Client: The target is the ATP-dependent Clp protease adaptor ClpS from Planctomycetota: MSDNAQKGSQQVDTRTEVAVATAPAPEQVEPRHLPQYRVILHNDDNNTFEHVILTIIQLTTLNETDAVQRTIEAHETGCALLLVTHKERAELYVEQFQSASLTVTIEPVE

The starting minibinder is: SLEEMMKYLREKLRELQRVASSGDEDEIIRLFREFLRLIEEIKRMPGISEEIRRQVERAERVVMELMRKVLRGSRWSQ

Predicted starting complex, target first:
Amino acid sequence: MSDNAQKGSQQVDTRTEVAVATAPAPEQVEPRHLPQYRVILHNDDNNTFEHVILTIIQLTTLNETDAVQRTIEAHETGCALLLVTHKERAELYVEQFQSASLTVTIEPVE
Amino acid sequence: SLEEMMKYLREKLRELQRVASSGDEDEIIRLFREFLRLIEEIKRMPGISEEIRRQVERAERVVMELMRKVLRGSRWSQ
């Protein structure tokens, strides 16, 4: 790539890798199988139960019973799995929850 | 058996309703989790009649409304 104005910073290259921004999922060897990511909600000391529950209902397809269960689980254990989906959607959840002042992380399933 | 599980479900609902007026959130949350686990177990049983399913759904709605009242404004801290 000759026009590497990248003086080194267009993420894509030096770490050509392929771009460290990519999530290399080793178990993704089959073309039809999209890599799966867990979307995990983390407890905090700043929000109310009601805010967490309503945010889950607003942002996901979980019903009220499931949202309450996840909220209580995160309260008791520190975190709770909300759902599993493909990477791009999981990353959007991180941003959407962050906009609601909640912390969500993602990790590959395998 | 289904009949025993429905009996336990009704007993847990009554216990949760009594405890909900006490203000002890940790106990209420624990009982609520036990109640939800029982509901899920009943829903997984094959051959649930329409009448049983309606009873379970009604009980679930009662508990969810109760939990909303108990948890209103409560902090999510550990």

Consultant: All structures and binding effects here are model predictions, not experimental findings.

Client: Binder Ile29 rests on target Phe49 and Ile72, while binder Trp76 fills a pocket including target Asn43, Val52 and His75. Judge Ile29 to Gln with Trp76 to Glu: does predicted binding drop?

Consultant: Yes, it drops, and no reliable pose emerges. Both mutations make greasy contacts polar, and burying a charge in the pocket is probably costly.

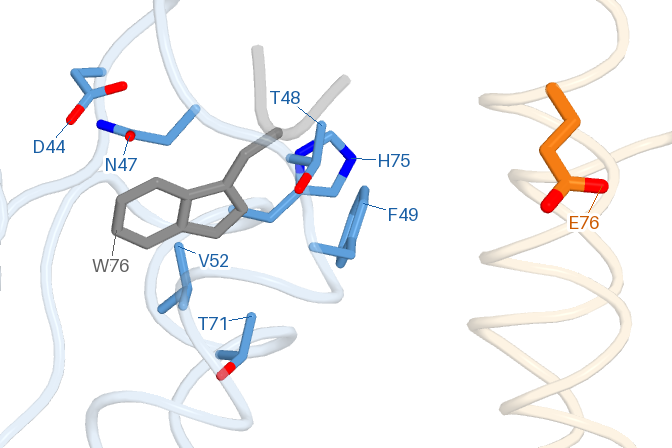
Trp76 to Glu, overlaid on the earlier pose near target Phe49, Val52 and His75 (old side chain gray, new orange, target blue). Dashes in these pictures mark polar contacts in a single prediction; the text goes by what most predictions agree on, which may be fewer bonds.

Client: Binder Phe32 touches target Val68 and Ile72; binder Leu36 touches target Thr65 and Gln69. Before I order Phe32 to Leu with Leu36 to Glu, is it expected to hurt binding?

Consultant: Yes, predicted binding suffers, and the placement becomes uncertain. Either mutation could remove useful nonpolar contact.

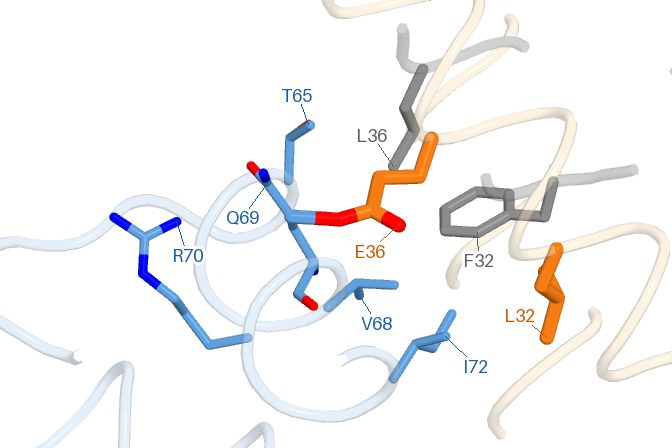
Phe32 to Leu and Leu36 to Glu, near target Val68, Gln69 and Ile72.

Client: Take Leu36 to Glu alone, beside target Thr65 and Gln69. Is modelled binding stronger or weaker?

Consultant: Neither; about equal. Glu36 hydrogen-bonds to target Gln69, perhaps offsetting lost contact with Thr65. That points to losing Phe32 as the previous variant's main problem.

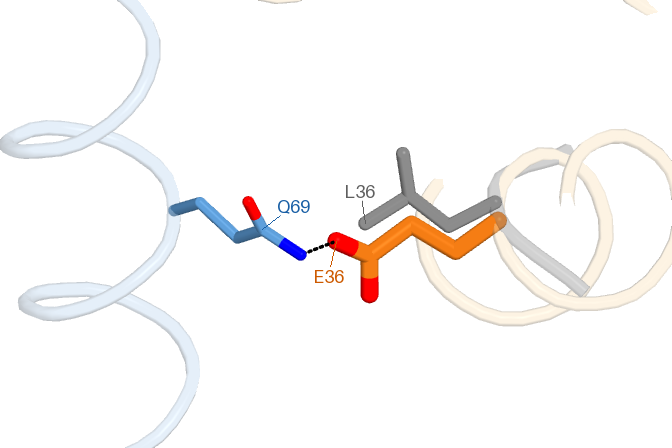
Leu36 to Glu beside target Gln69, with the old binder overlaid on the new pose.

Client: Binder Leu71 touches target Phe49. Binder Arg75 and Ser77 hydrogen-bond to target Asn46 and His75 respectively, and binder Gln78 grazes the surface. Would Leu71 to Trp, Arg75 to Pro, Ser77 to Ala and Gln78 to Glu count as affinity-maturing?

Consultant: No, predicted affinity stays flat. Trp71 additionally reaches target Val68 and Ile72, but both hydrogen bonds disappear, so gains and losses may cancel.

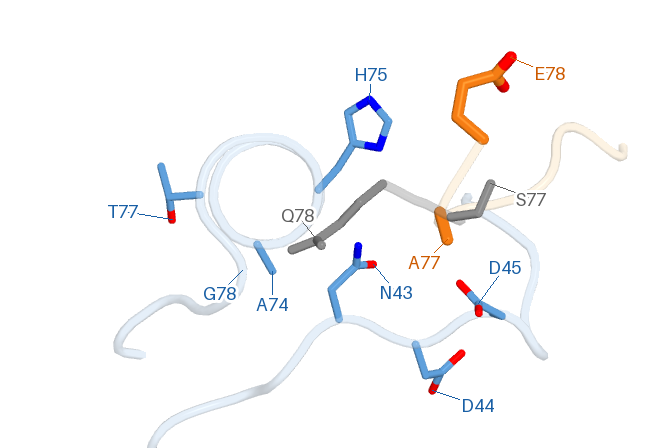
Ser77 to Ala and Gln78 to Glu, near target Asp45 and His75.

Client: Binder Arg33 and Arg68 form salt bridges with target Glu76 and Glu64 respectively; binder Leu71 and Arg72 border target Phe49 and Glu50. Claim: Arg33 to His, Arg68 to Lys, Leu71 to Tyr and Arg72 to Asn together match the reference, our best design so far. True or false?

Consultant: False; the variant is predicted to bind worse, without a dependable pose. Shedding positive charge near target glutamates may contribute, but no mutation is isolated.

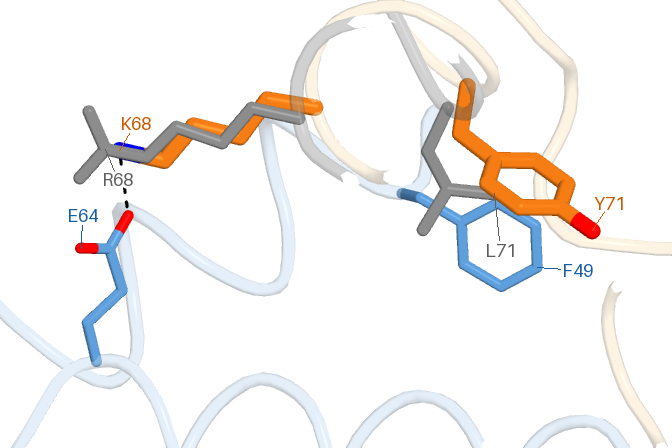
Leu71 to Tyr and Arg68 to Lys, near target Phe49 and Glu64.

Client: Binder Trp76 occupies the pocket, and Ser77 lies against target Asp45. Say whether Trp76 to Ala with Ser77 to Lys raises predicted binding.

Consultant: It doesn't; it lowers it, leaving the pose unresolved. Alanine would leave the pocket largely empty, though the lysine may also matter.

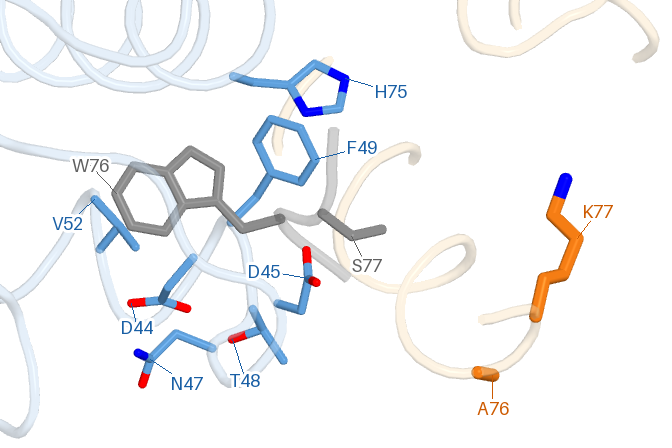
Trp76 to Ala and Ser77 to Lys, overlaid on the earlier pose near target Asp45, Val52 and His75.

Client: Binder Ile29 and Leu71 share target Phe49, while binder Arg33 pairs with target Glu76 and binder Leu36 meets target Gln69. Judge Ile29 to Leu, Arg33 to Glu, Leu36 to Gly and Leu71 to Ile: does computed binding drop?

Consultant: No, it holds steady. Leu29 and Ile71 keep nonpolar contacts, Gly36 loses touch, and Glu33 faces a like charge at target Glu73. The salt bridge from position 33 appears dispensable here.

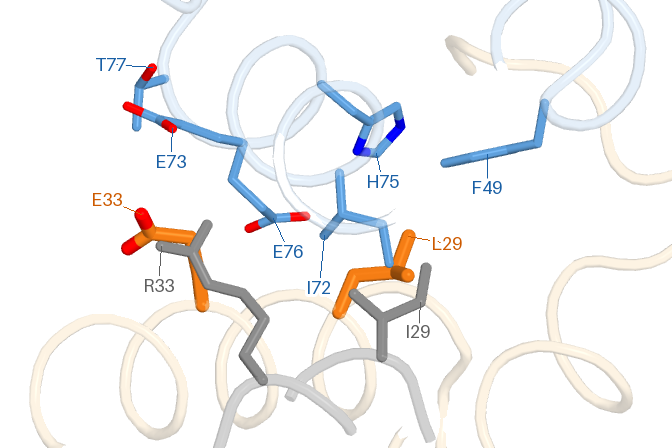
Ile29 to Leu and Arg33 to Glu, near target Ile72, Glu73 and Glu76.

Client: Binder Trp76 hydrogen-bonds to target Asn43 and Thr71 inside the pocket, and binder Gln78 brushes target His75. Before I order Trp76 to Phe with Gln78 to Asn, would it hurt binding?

Consultant: No, it's predicted to be essentially neutral. Phe76 loses those bonds but fills much of the pocket, suggesting aromatic bulk is what counts. Asn78 adds a possibly compensating hydrogen bond to target His75.

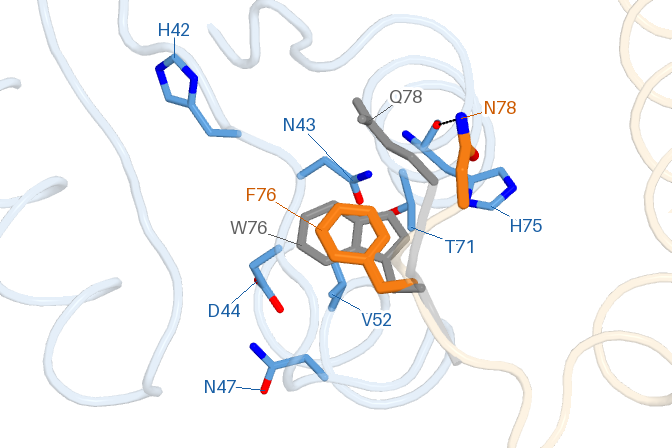
Trp76 to Phe and Gln78 to Asn, near target Asn43, Val52 and His75.

Client: Binder Arg72 skims target Glu50, and Ser77's backbone bonds to target His75. Pick the word for Arg72 to Lys with Ser77 to Gly: stronger or weaker?

Consultant: Stronger, by prediction, so this becomes the reference. Lys72 still only skims, while Gly77 makes a backbone hydrogen bond with target Asp44. Glycine's flexibility may help the tail settle, though the credit cannot be split.

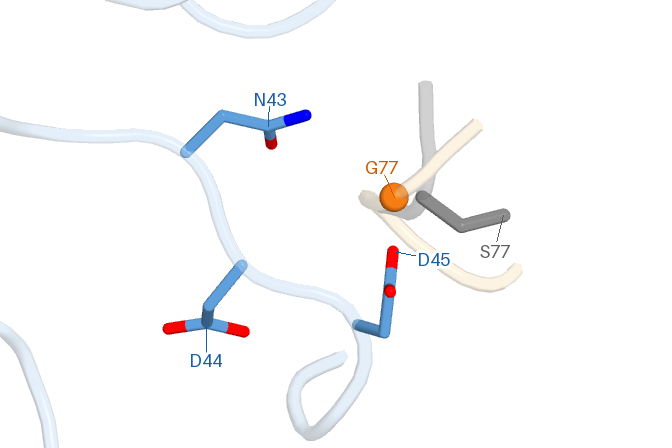
Ser77 to Gly, beside target Asn43, Asp44 and Asp45.

Client: Binder Met64 covers target Glu64, Thr65 and Val68; binder Arg75 now bonds to target Asp45's backbone. Would Met64 to His with Arg75 to Thr mature affinity?

Consultant: No, it erodes predicted affinity. His64 hydrogen-bonds to target Thr65, but Thr75 loses the Asp45 bond, and binder Trp76 loses its bond to target Thr71. A disturbed anchor may be the cost.

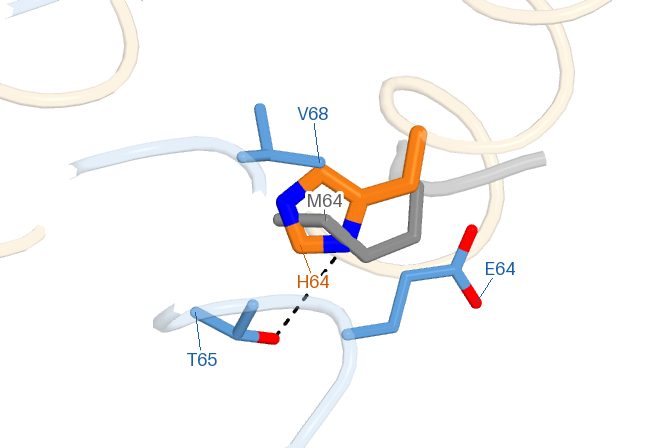
Met64 to His, near target Glu64, Thr65 and Val68.

Client: Binder Arg33 pairs with target Glu76, and binder Met64 reaches target Val68. Claim: Arg33 to Lys with Met64 to Arg binds about like the reference. True or false?

Consultant: False; predicted binding is far worse, with no trustworthy pose. Lysine preserves the charge, so the likelier cause is Arg64 putting charge onto a partly nonpolar patch.

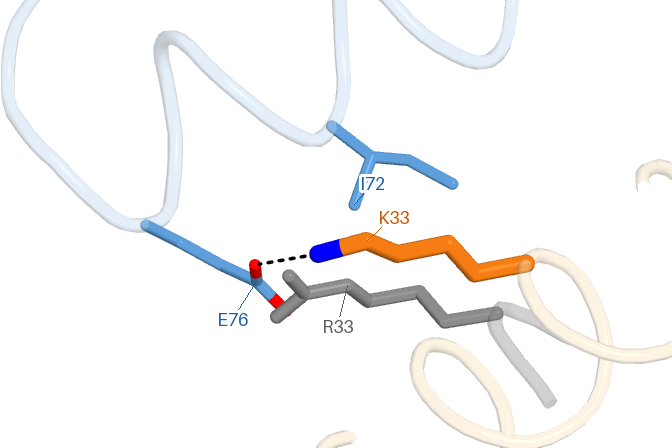
Arg33 to Lys, near target Ile72 and Glu76.

Client: Binder Phe32 covers target Val68 and Ile72, binder Arg68 pairs with target Glu64, and binder Lys72 and Gly73 skirt target Glu50. Say whether Phe32 to Glu, Arg68 to Phe, Lys72 to Tyr and Gly73 to Asn raise binding.

Consultant: They don't; predicted binding falls steeply, and the pose is doubtful. Charging a hydrophobic contact and removing a salt bridge are both plausible causes.

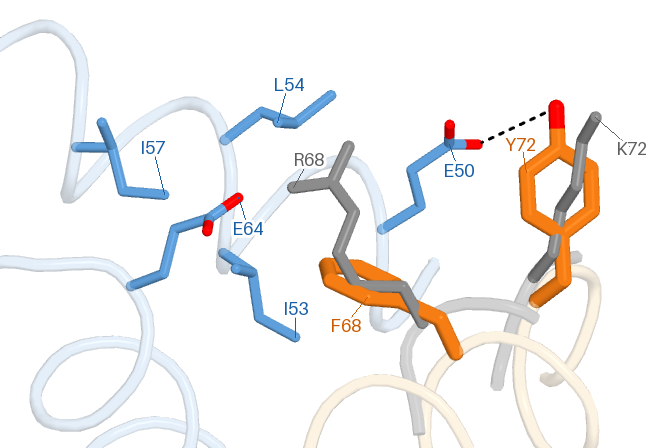
Arg68 to Phe and Lys72 to Tyr, near target Glu50, Ile53 and Glu64.

Client: Binder Trp76 sits in the pocket, and Gly77 bonds to target Asp44. Judge Trp76 to Tyr with Gly77 to Asn: does modelled binding drop?

Consultant: Yes, sharply, and the variant cannot be placed reliably. Since phenylalanine is tolerated, tyrosine's hydroxyl may fit poorly, or asparagine may disrupt the tail.

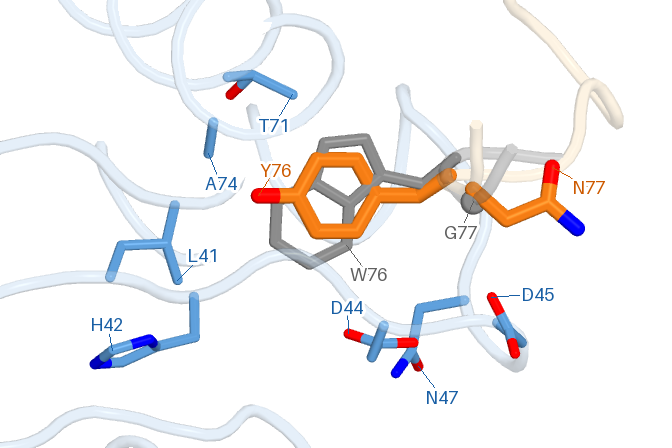
Trp76 to Tyr and Gly77 to Asn, near target Leu41, Asp44 and Thr71.

Client: Binder Ser74 lies against target Phe49, their backbones hydrogen-bonded. Before I order Ser74 to Val, is it expected to hurt?

Consultant: No, it actually helps predicted binding and becomes the reference. Val74 keeps the backbone bond and probably offers the aromatic ring a better nonpolar partner.

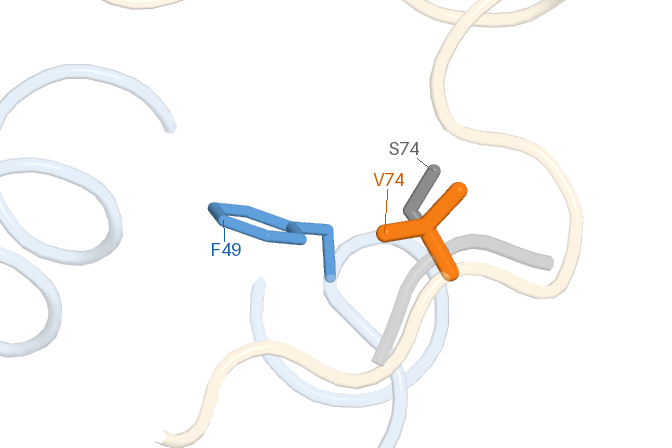
Ser74 to Val, beside target Phe49.

Client: Binder Leu36 now touches target Val68 and Gln69, and binder Met64 touches target Glu64 and Thr65. For Leu36 to Met with Met64 to Val, is predicted binding stronger or weaker?

Consultant: Much stronger, and both carry forward. Met36 keeps target Gln69, Val64 keeps its predecessor's partners, and binder Arg68 gains target Ile53, while binder Ile29 loses contacts. These shifts don't explain so large a gain.

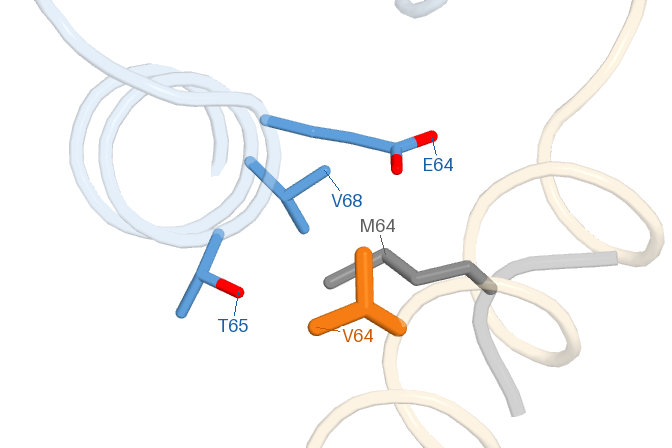
Met64 to Val, near target Glu64, Thr65 and Val68.

Client: Binder Lys12 and Glu25 make no lasting contact, Arg33 pairs with target Glu76, and binder Arg75 grazes target Asn47. Would Lys12 to Leu, Glu25 to Leu, Arg33 to Lys and Arg75 to Pro mature affinity?

Consultant: Yes, predicted affinity improves, making this the reference. Leu25 reaches target Phe49, Lys33 keeps the salt bridge, Pro75 stays peripheral and Leu12 stays clear of the target. The added hydrophobic contact is a plausible reason, though it isn't isolated.

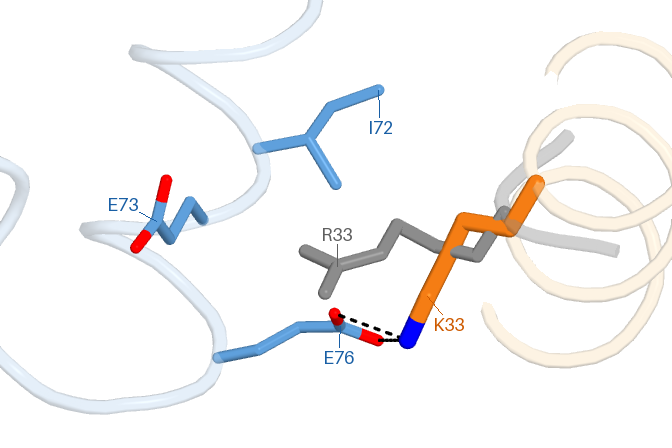
Arg33 to Lys, near target Ile72, Glu73 and Glu76.

Client: Which design is best overall?

Consultant: That last variant, predicted to bind far better than the start, with a confidently modelled interface: SLEEMMKYLRELLRELQRVASSGDLDEIIRLFKEFMRLIEEIKRMPGISEEIRRQVERAERVVVELMRKVLKGVPWGQ

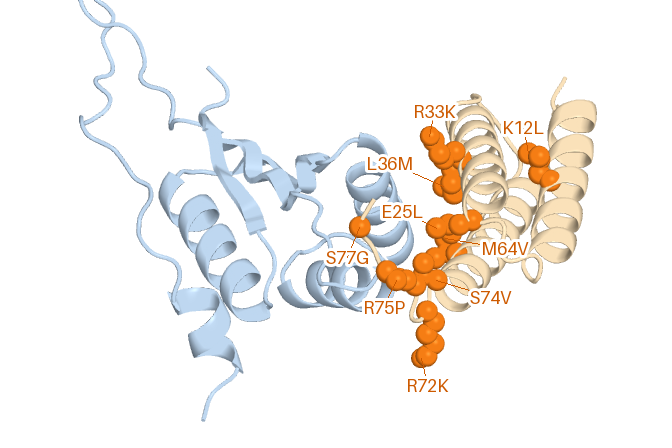
The final complex, with target pale blue, binder pale orange and side chains differing from the start as orange spheres.

Client: What does this target want from a binder?

Consultant: The predictions favor an aromatic anchor at binder position 76, tryptophan or possibly phenylalanine, flanked by Val74 and Gly77 bonding to the target's backbone. They favor nonpolar Leu25, Leu71 and Val74 around target Phe49, with binder Ile29 and Phe32 covering the target's Val68 and Ile72 patch. Binder Met36 and Val64 do well together beside target Thr65. Positive residues at binder 33 and 68 complement target Glu76 and Glu64, although 33, like 36, tolerates variety.

Avoid replacing binder Phe32, putting histidine or arginine at 64, or using alanine, glutamate or tyrosine at 76. Each appears only in variants predicted to bind worse, though always alongside other mutations.